# Substitutions in a minibinder against a sterol-binding protein

The target was a sterol-binding protein from the Terrabacteria group, or possibly one domain of it: MATLEECQQAIDGLAQKIQESGDKSGLGERTLSCHVSDLDVTFHGTLRRGELVDVTTQPQPKAQIRFTATSDDLVAMVDGSLDMAKAWLTKRVKVEASMMDILKLKAML

The starting design was a minibinder of 86 residues: SEEDRELGIPNNVVIELQEQLVRLLKSVIRNMIKLVKEGELSKDAIKRGRKFIKLAIKVVFPKNRSRLRKLLKRYDKAVRKKIAAN

Predicted starting complex, target first:
């Protein structure tokens, strides 16, 4: 079980990776959320022009792209130790998004 | 996508965006084939992966569908080989 601080650090690292990649996806602006099921905390953010901005755990409107994962799985997916396709195929991570949006996000990571 | 054509995006830009999408889909599908071969996926996960590939074929322009159908055949072959090995 990862801590909230470890999950926050993972999200911050992801934001840095996205900024370093630039906007290669053509995704446009999208709201994102990740519900950390074992901590019952939801990280919200906005993907805009190749940056993940406005990251918060405060209540927000329902995001356009929504993930659900445990704290350990969130950290593992960001650090690369858990294959995201395998996690999705085996239902370890839940993803509520259009297929096109998922693929464009993958291109950024 | 059909929306991109309706918005008047130049045809050469639409073709290049479609090519980028196809390349990304091929990369994802190849990873799924690898996971099947490694025995990493349950029966249900294999079915979920196949549904994804069929959806991917539907969302690309018709001229690009054969490129993904080729990978679907490879996916199905990998699944059959895994079943036969058991």

The site was largely helical, with nonpolar side chains lying among lysines. In the binder's first helix, L21, L24 and L25 gathered around target L103, while V28 met target K106. Binder M32, L41 and A45 surrounded target L89, and F52 in the second helix lay against target W88 and M99. Polar links ran from binder N31 to target D83, from binder E40 to target K86, and from binder R48 to the backbone of target W88.

Every structure and binding outcome described here was predicted by computation, not measured. Each mutant was built from the top design at that point, the running best, and compared with it.

## R30E

Binder R30, in the first helix, had no lasting contact with the target. Under R30E, the predicted interface became neither stronger nor weaker. The glutamate also stayed clear of the target, which probably explains why reversing the charge mattered so little. The starting design remained the running best.

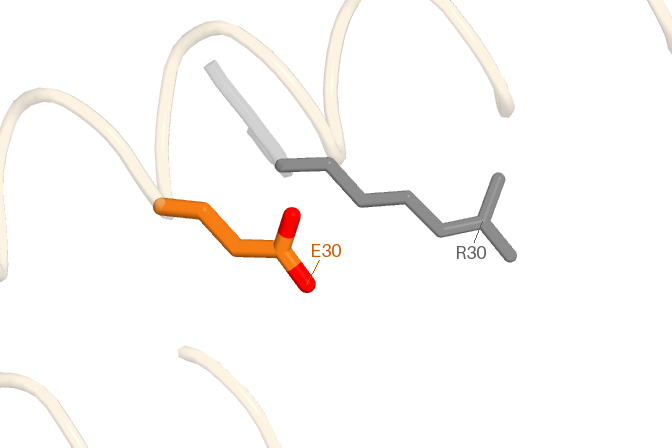
R30E is shown with the old side chain in gray and the new one in orange; target residues, blue in close-ups, are too distant to appear here. Here and below, any dashes link polar atoms that lie close in one sampled model; only those that persist from model to model count as bonds in the text.

## M32D

Binder M32, also in the first helix, rested against target L89. The M32D mutant showed far poorer predicted binding and was discarded. It could not be placed reliably on the target. Aspartate is short, charged and costly to strip of water, so it was probably a poor partner for the leucine.

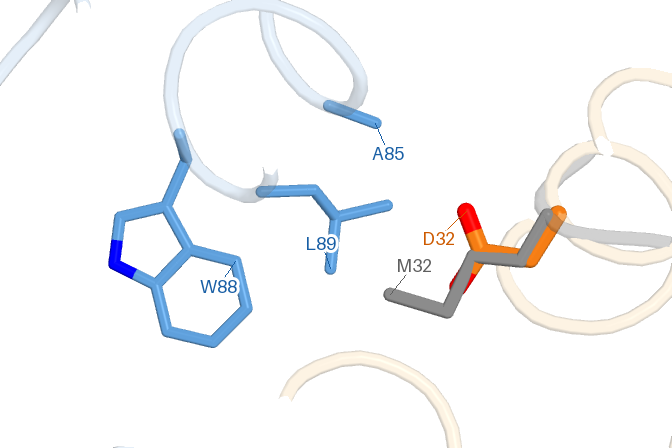
M32D is overlaid on the earlier design's pose, with target A85, W88 and L89.

## L55K

Binder L55, in the second helix, touched target M99. Relative to the running best, L55K made the design a better binder in the prediction, and it was carried forward. The lysine still touched M99, and new contacts joined binder M32 to target W88 and binder A56 to target M99. Lysine can offer its hydrocarbon stem to a neighbor while leaving its charge in water, which may have let the nearby residues settle more closely.

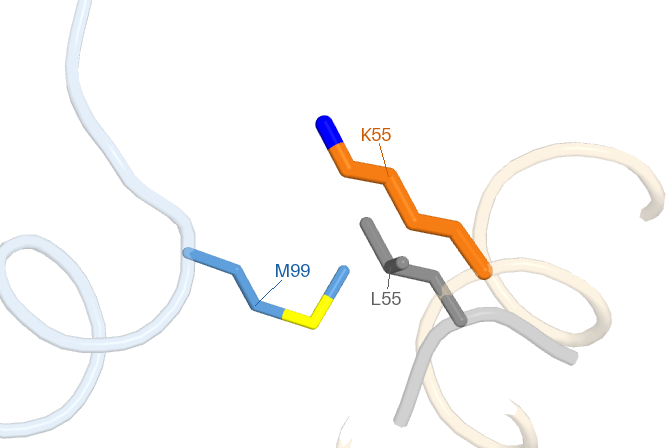
L55K is shown beside target M99.

## M32F

Binder M32 now lay against both W88 and L89 of the target. Under M32F, the modelled interface became stronger. Phenylalanine kept those contacts and also reached target A85. Its broad, rigid ring probably covered this nonpolar patch more fully than the flexible methionine had. The running best now carried L55K and M32F.

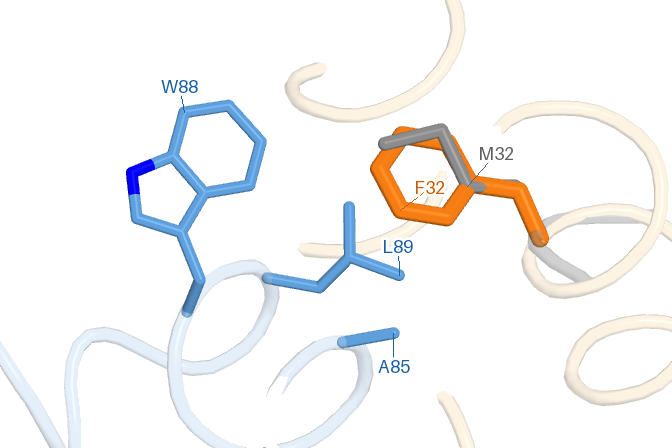
M32F is shown with target A85, W88 and L89.

## I83E

Binder I83 sat in the third helix, outside the interface. The I83E mutant showed essentially unchanged binding in the prediction and was not kept. Glutamate found no partner on the target either, so the added charge apparently had little to act on.

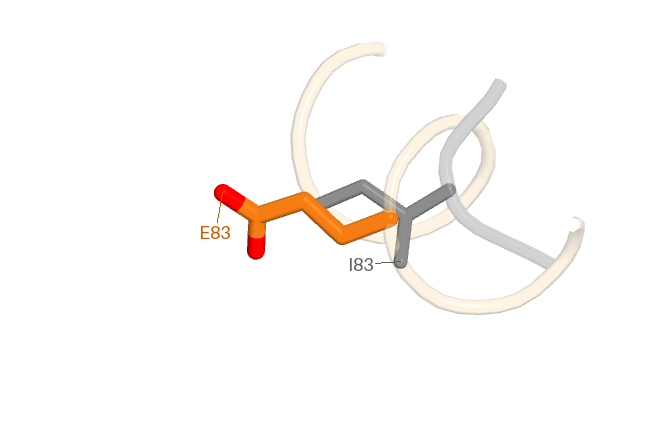
I83E is shown with no target residue near enough to draw.

## Q18D and F32L

Binder Q18, in a loop, had no regular partner on the target, whereas F32 covered target A85, W88 and L89. Relative to the running best, Q18D with F32L made the design a poorer predicted binder, and neither was retained. D18 remained out of contact, and L32 reached only target L89. Loss of the ring's wider coverage was the likelier cause, although an effect of Q18D could not be excluded.

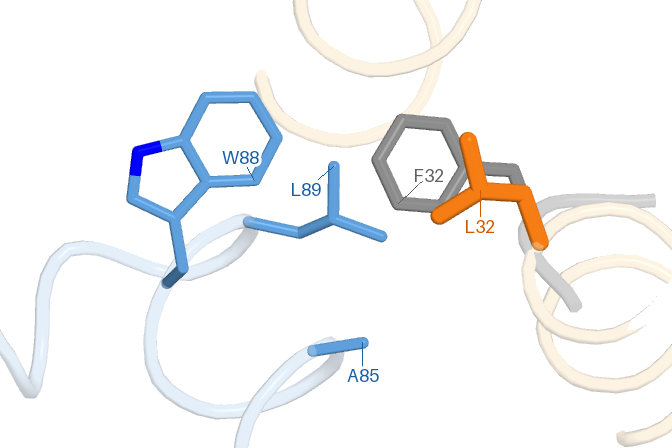
F32L is shown with target A85, W88 and L89.

## F32H and R48P

Binder F32 shared target W88 and L89 with R48 of the second helix. The arginine also hydrogen-bonded to the W88 backbone and lay against target K91, despite their like charges. Under F32H and R48P, the computed interface became far weaker, and the pair was dropped.

H32 only grazed target K106, and P48 retained just target K91. The binder shifted, with its L24 gaining target K104 and its V28 gaining target L103 and A107. Meanwhile binder L35 lost target A85 and K86, and binder F52 lost target W88. Histidine is more polar than phenylalanine, while proline strains helices and cannot donate arginine's hydrogen bond, so either could have contributed.

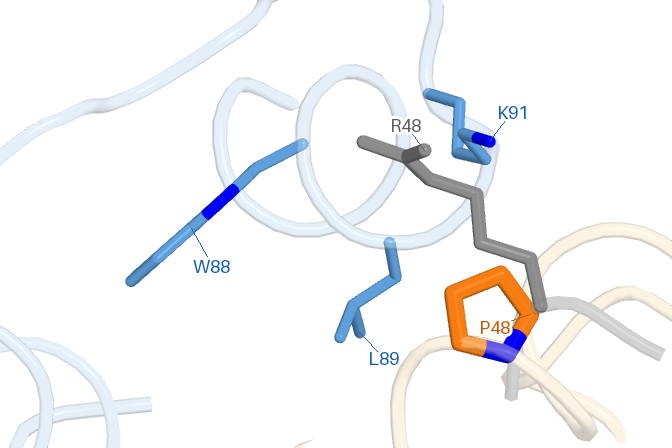
R48P is shown with target W88, L89 and K91.

## L35M and R48K

Binder L35, in the first helix, contacted target A85 and K86, while R48 engaged target W88, L89 and K91. The mutant carrying L35M and R48K showed poorer predicted binding and was set aside.

M35 kept the leucine's partners. K48 preserved the backbone hydrogen bond and the contacts with target W88 and L89 but left K91, and binder F32 lost target A85. These conservative substitutions may have loosened the fit, but this mutant alone could not separate their effects.

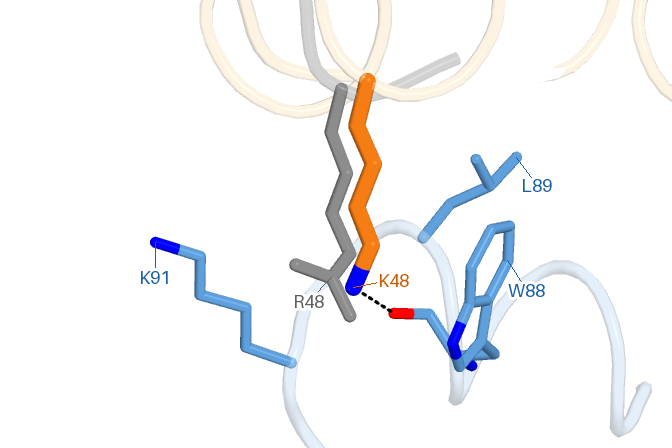
R48K is shown with target W88, L89 and K91.

## L41Q

Binder L41, in the loop between the first two helices, leaned on target L89. Relative to the running best, L41Q made the design a much poorer binder in the prediction, so leucine stayed. Glutamine merely brushed target T90, and the salt bridge between binder E40 and target K86 disappeared. The leucine's nonpolar contact had probably held the loop where its neighbor could form that bridge.

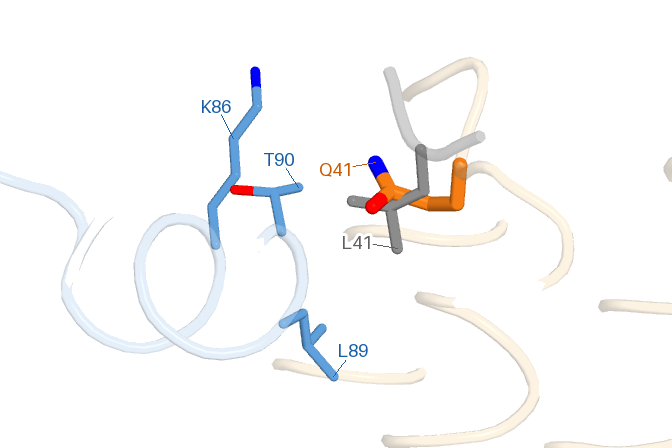
L41Q is shown with target K86, L89 and T90.

## L41E

The same binder leucine, resting on target L89, was next replaced by glutamate. Under L41E, the predicted interface became far weaker, and the substitution was rejected. E41 made only glancing contact with target K86 and T90. Binder E40 again lost its salt bridge, and binder A56 lost target M99. Since neutral and charged replacements both fared badly, the likely common cause was the missing hydrophobic side chain, for which an acid near a lysine did not compensate.

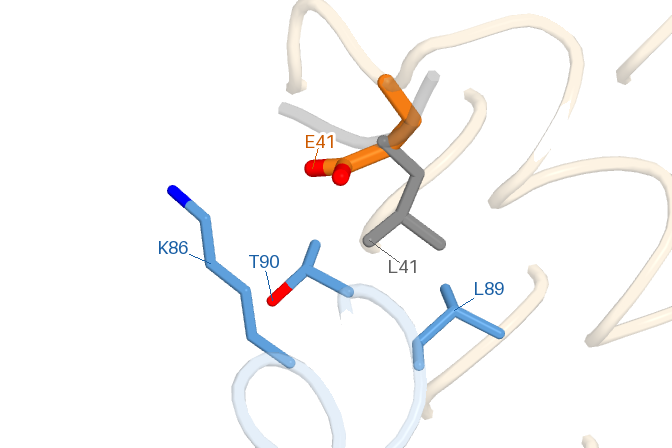
L41E is shown with target K86, L89 and T90.

## A45K

Binder A45, in the second helix, sat against target L89. The A45K mutant showed far poorer computed binding and was not kept. No dependable bound arrangement emerged, so its contacts could not be assigned. A space suited to a methyl group probably could not accommodate a long, charged side chain, particularly near target K86.

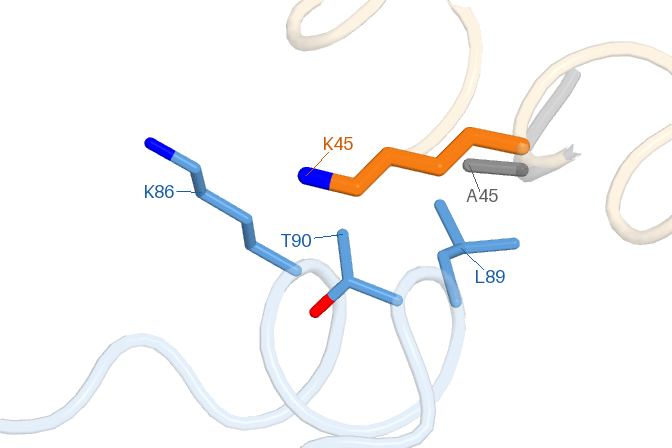
A45K is overlaid on the earlier design's pose, with target K86, L89 and T90.

## I83L

Binder I83 still made no persistent contact with the target. Relative to the running best, I83L gave a roughly equivalent predicted binder, and isoleucine was retained. Leucine likewise stayed off the target. Together with I83E, this suggested that the position was fairly indifferent to polarity.

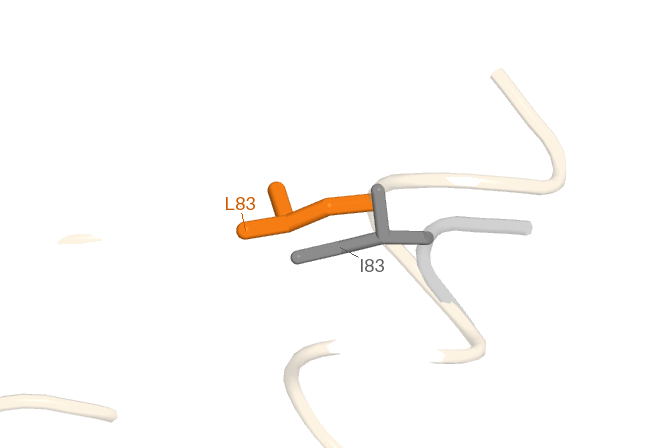
I83L is shown with no target residue within drawing distance.

## L35R

Binder L35 lay against target A85 and K86. Under L35R, the modelled interface became much weaker, and the running best stood. The mutant had no trustworthy placement on the target. Arginine may have been too bulky for the spot, and it would have brought a positive charge close to target K86.

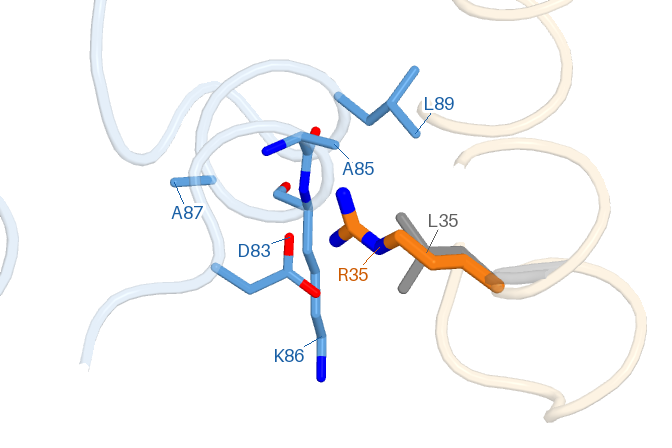
L35R is overlaid on the earlier design's pose, with target D83, A85, K86, A87 and L89.

## L35M

Binder L35, the neighbor of target A85 and K86, was then changed to methionine alone. The L35M mutant showed poorer predicted binding and was discarded. Methionine touched the same residues, so the contacts did not explain the loss, though leucine's branched shape may have fitted better. L35M could therefore have accounted for the earlier result with R48K, leaving the effect of that lysine unresolved.

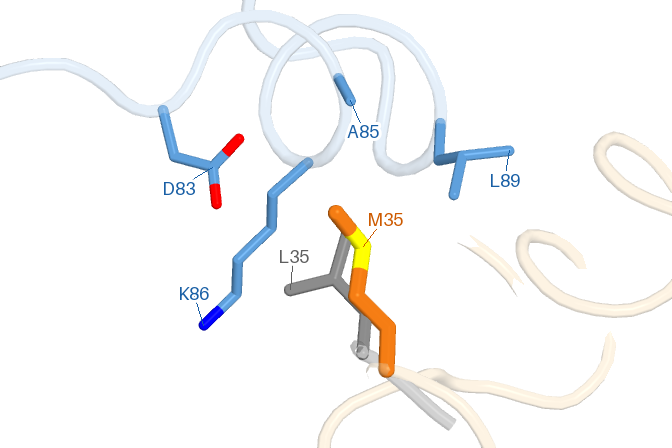
L35M is shown with target D83, A85, K86 and L89.

## L21E and N31Q

In the first helix of the running best, L21 contacted target M100, and N31 only skimmed target D83 and A85. Relative to that design, L21E with N31Q gave a better predicted binder, and both substitutions were carried forward.

E21 lay against target L103 and K104, while Q31 hydrogen-bonded to target D83 and rested on A85. The binder shifted, and its K55 left target M99. A loop near the binder's N-terminus joined the interface, with L7 meeting target W88 and V95 and G8 forming a hydrogen bond between its backbone and that of target A97. Glutamine's extra length may have improved its reach, and glutamate may have suited the nearby lysine, although no salt bridge was seen there. Neither substitution could be credited separately.

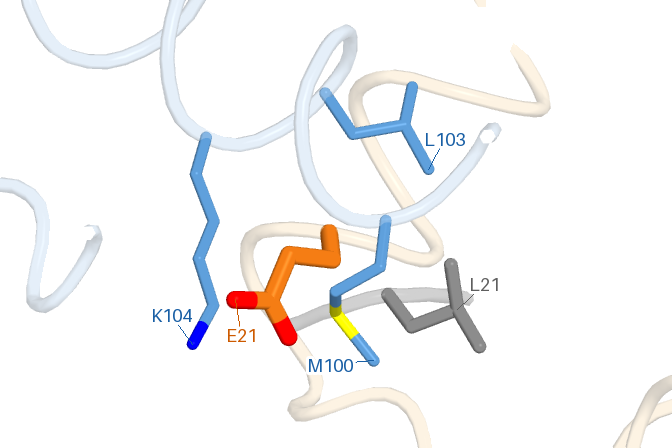
L21E is shown with target M100, L103 and K104.

## K82Q

Binder K82, in the third helix, had no consistent partner on the target. Under K82Q, the predicted interface became far weaker, so lysine was kept. Q82 had no partner either, yet the binder moved and lost the new contacts of L7 and G8. Instead, binder L24, V28 and Q31 picked up target K104, L103 and K106, respectively. Contacts at position 82 did not explain the result, and any effect was presumably indirect.

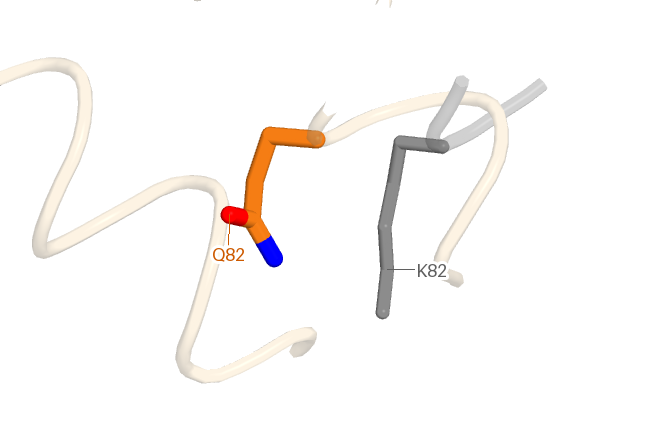
K82Q is shown with the old binder overlaid on the new pose and no target residue close enough to draw.

## Q31K and F32I

Binder Q31 hydrogen-bonded to target D83 and touched A85, while F32 spanned target A85, W88 and L89. The mutant carrying Q31K and F32I showed poorer modelled binding and was not adopted.

K31 formed a salt bridge with target D83, but I32 reached only target L89. Binder L17 also lost target L103, and binder L25 lost target M99. The reduced coverage at position 32 resembled that seen with leucine and may have outweighed the new charge pair, although neither aliphatic replacement was tested alone.

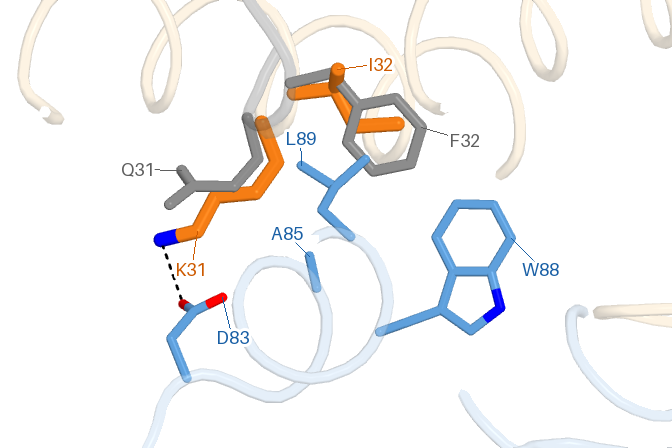
F32I and Q31K are shown with target D83, A85, W88 and L89.

## E21D and K82Q

Binder E21 contacted target L103 and K104, whereas binder K82 lay outside the interface. Relative to the running best, E21D with K82Q made the design a far poorer predicted binder, and the pair was rejected.

The shorter D21 touched target M100 instead, and Q82 remained unengaged. Binder L24 gained target K104, but binder L7 lost target V95 and binder L17 lost target M100 and L103. Because K82Q alone had produced a large loss, the decline could not be assigned to aspartate.

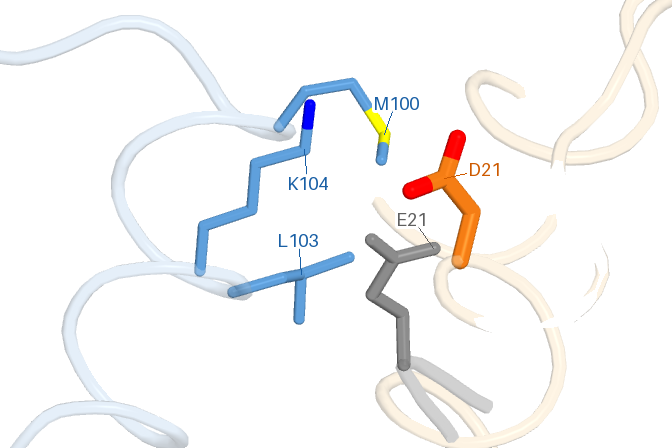
E21D is shown with target M100, L103 and K104.

## The design with L21E, N31Q, M32F and L55K

The overall best design carried these four substitutions. Its interface was modelled with confidence, and it was predicted to bind far better than the starting design.

Its sequence was: SEEDRELGIPNNVVIELQEQEVRLLKSVIRQFIKLVKEGELSKDAIKRGRKFIKKAIKVVFPKNRSRLRKLLKRYDKAVRKKIAAN

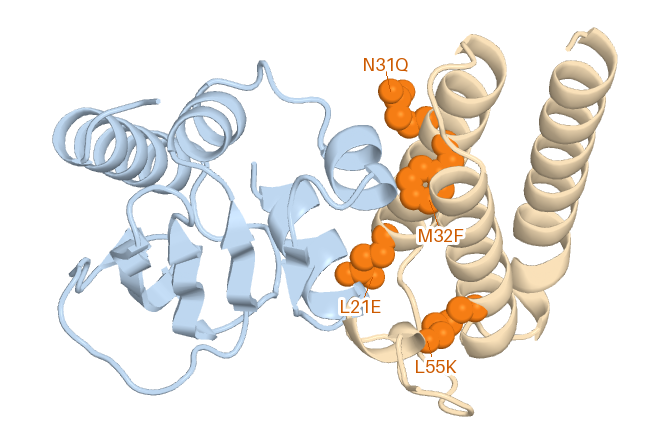
The whole final complex is shown with the target in pale blue, the binder in pale orange and the side chains that differ from the start as orange spheres.

## What the predictions favored

The predictions favored close nonpolar coverage of target A85, W88 and L89. On the binder, this meant phenylalanine at 32, leucine at 35 and a small alanine at 45. Leucine was also preferred at 41, although it was not among the final design's direct contacts. Binder R48 added a hydrogen bond to the target backbone, but it was never varied alone.

Around target M99, M100, L103 and K106, the interface was carried by the binder's hydrophobic I9, L17, L24, L25, V28 and F52, none of which was substituted. Binder E40 paired with target K86, and the binder's L7 and G8 extended the interface to target V95 and A97. Long polar side chains were favored at binder positions 21 and 31, as glutamate and glutamine together, and at 55, as lysine.

The predictions argued against aspartate at binder position 32, arginine or even methionine at 35, polar replacements at 41 and lysine at 45. Smaller aliphatic residues at 32, and histidine there with proline at 48, were disfavored only as parts of double mutants. Binder positions 30 and 83 tolerated the substitutions tried, but K82Q showed that a residue outside the interface could still matter greatly to predicted binding.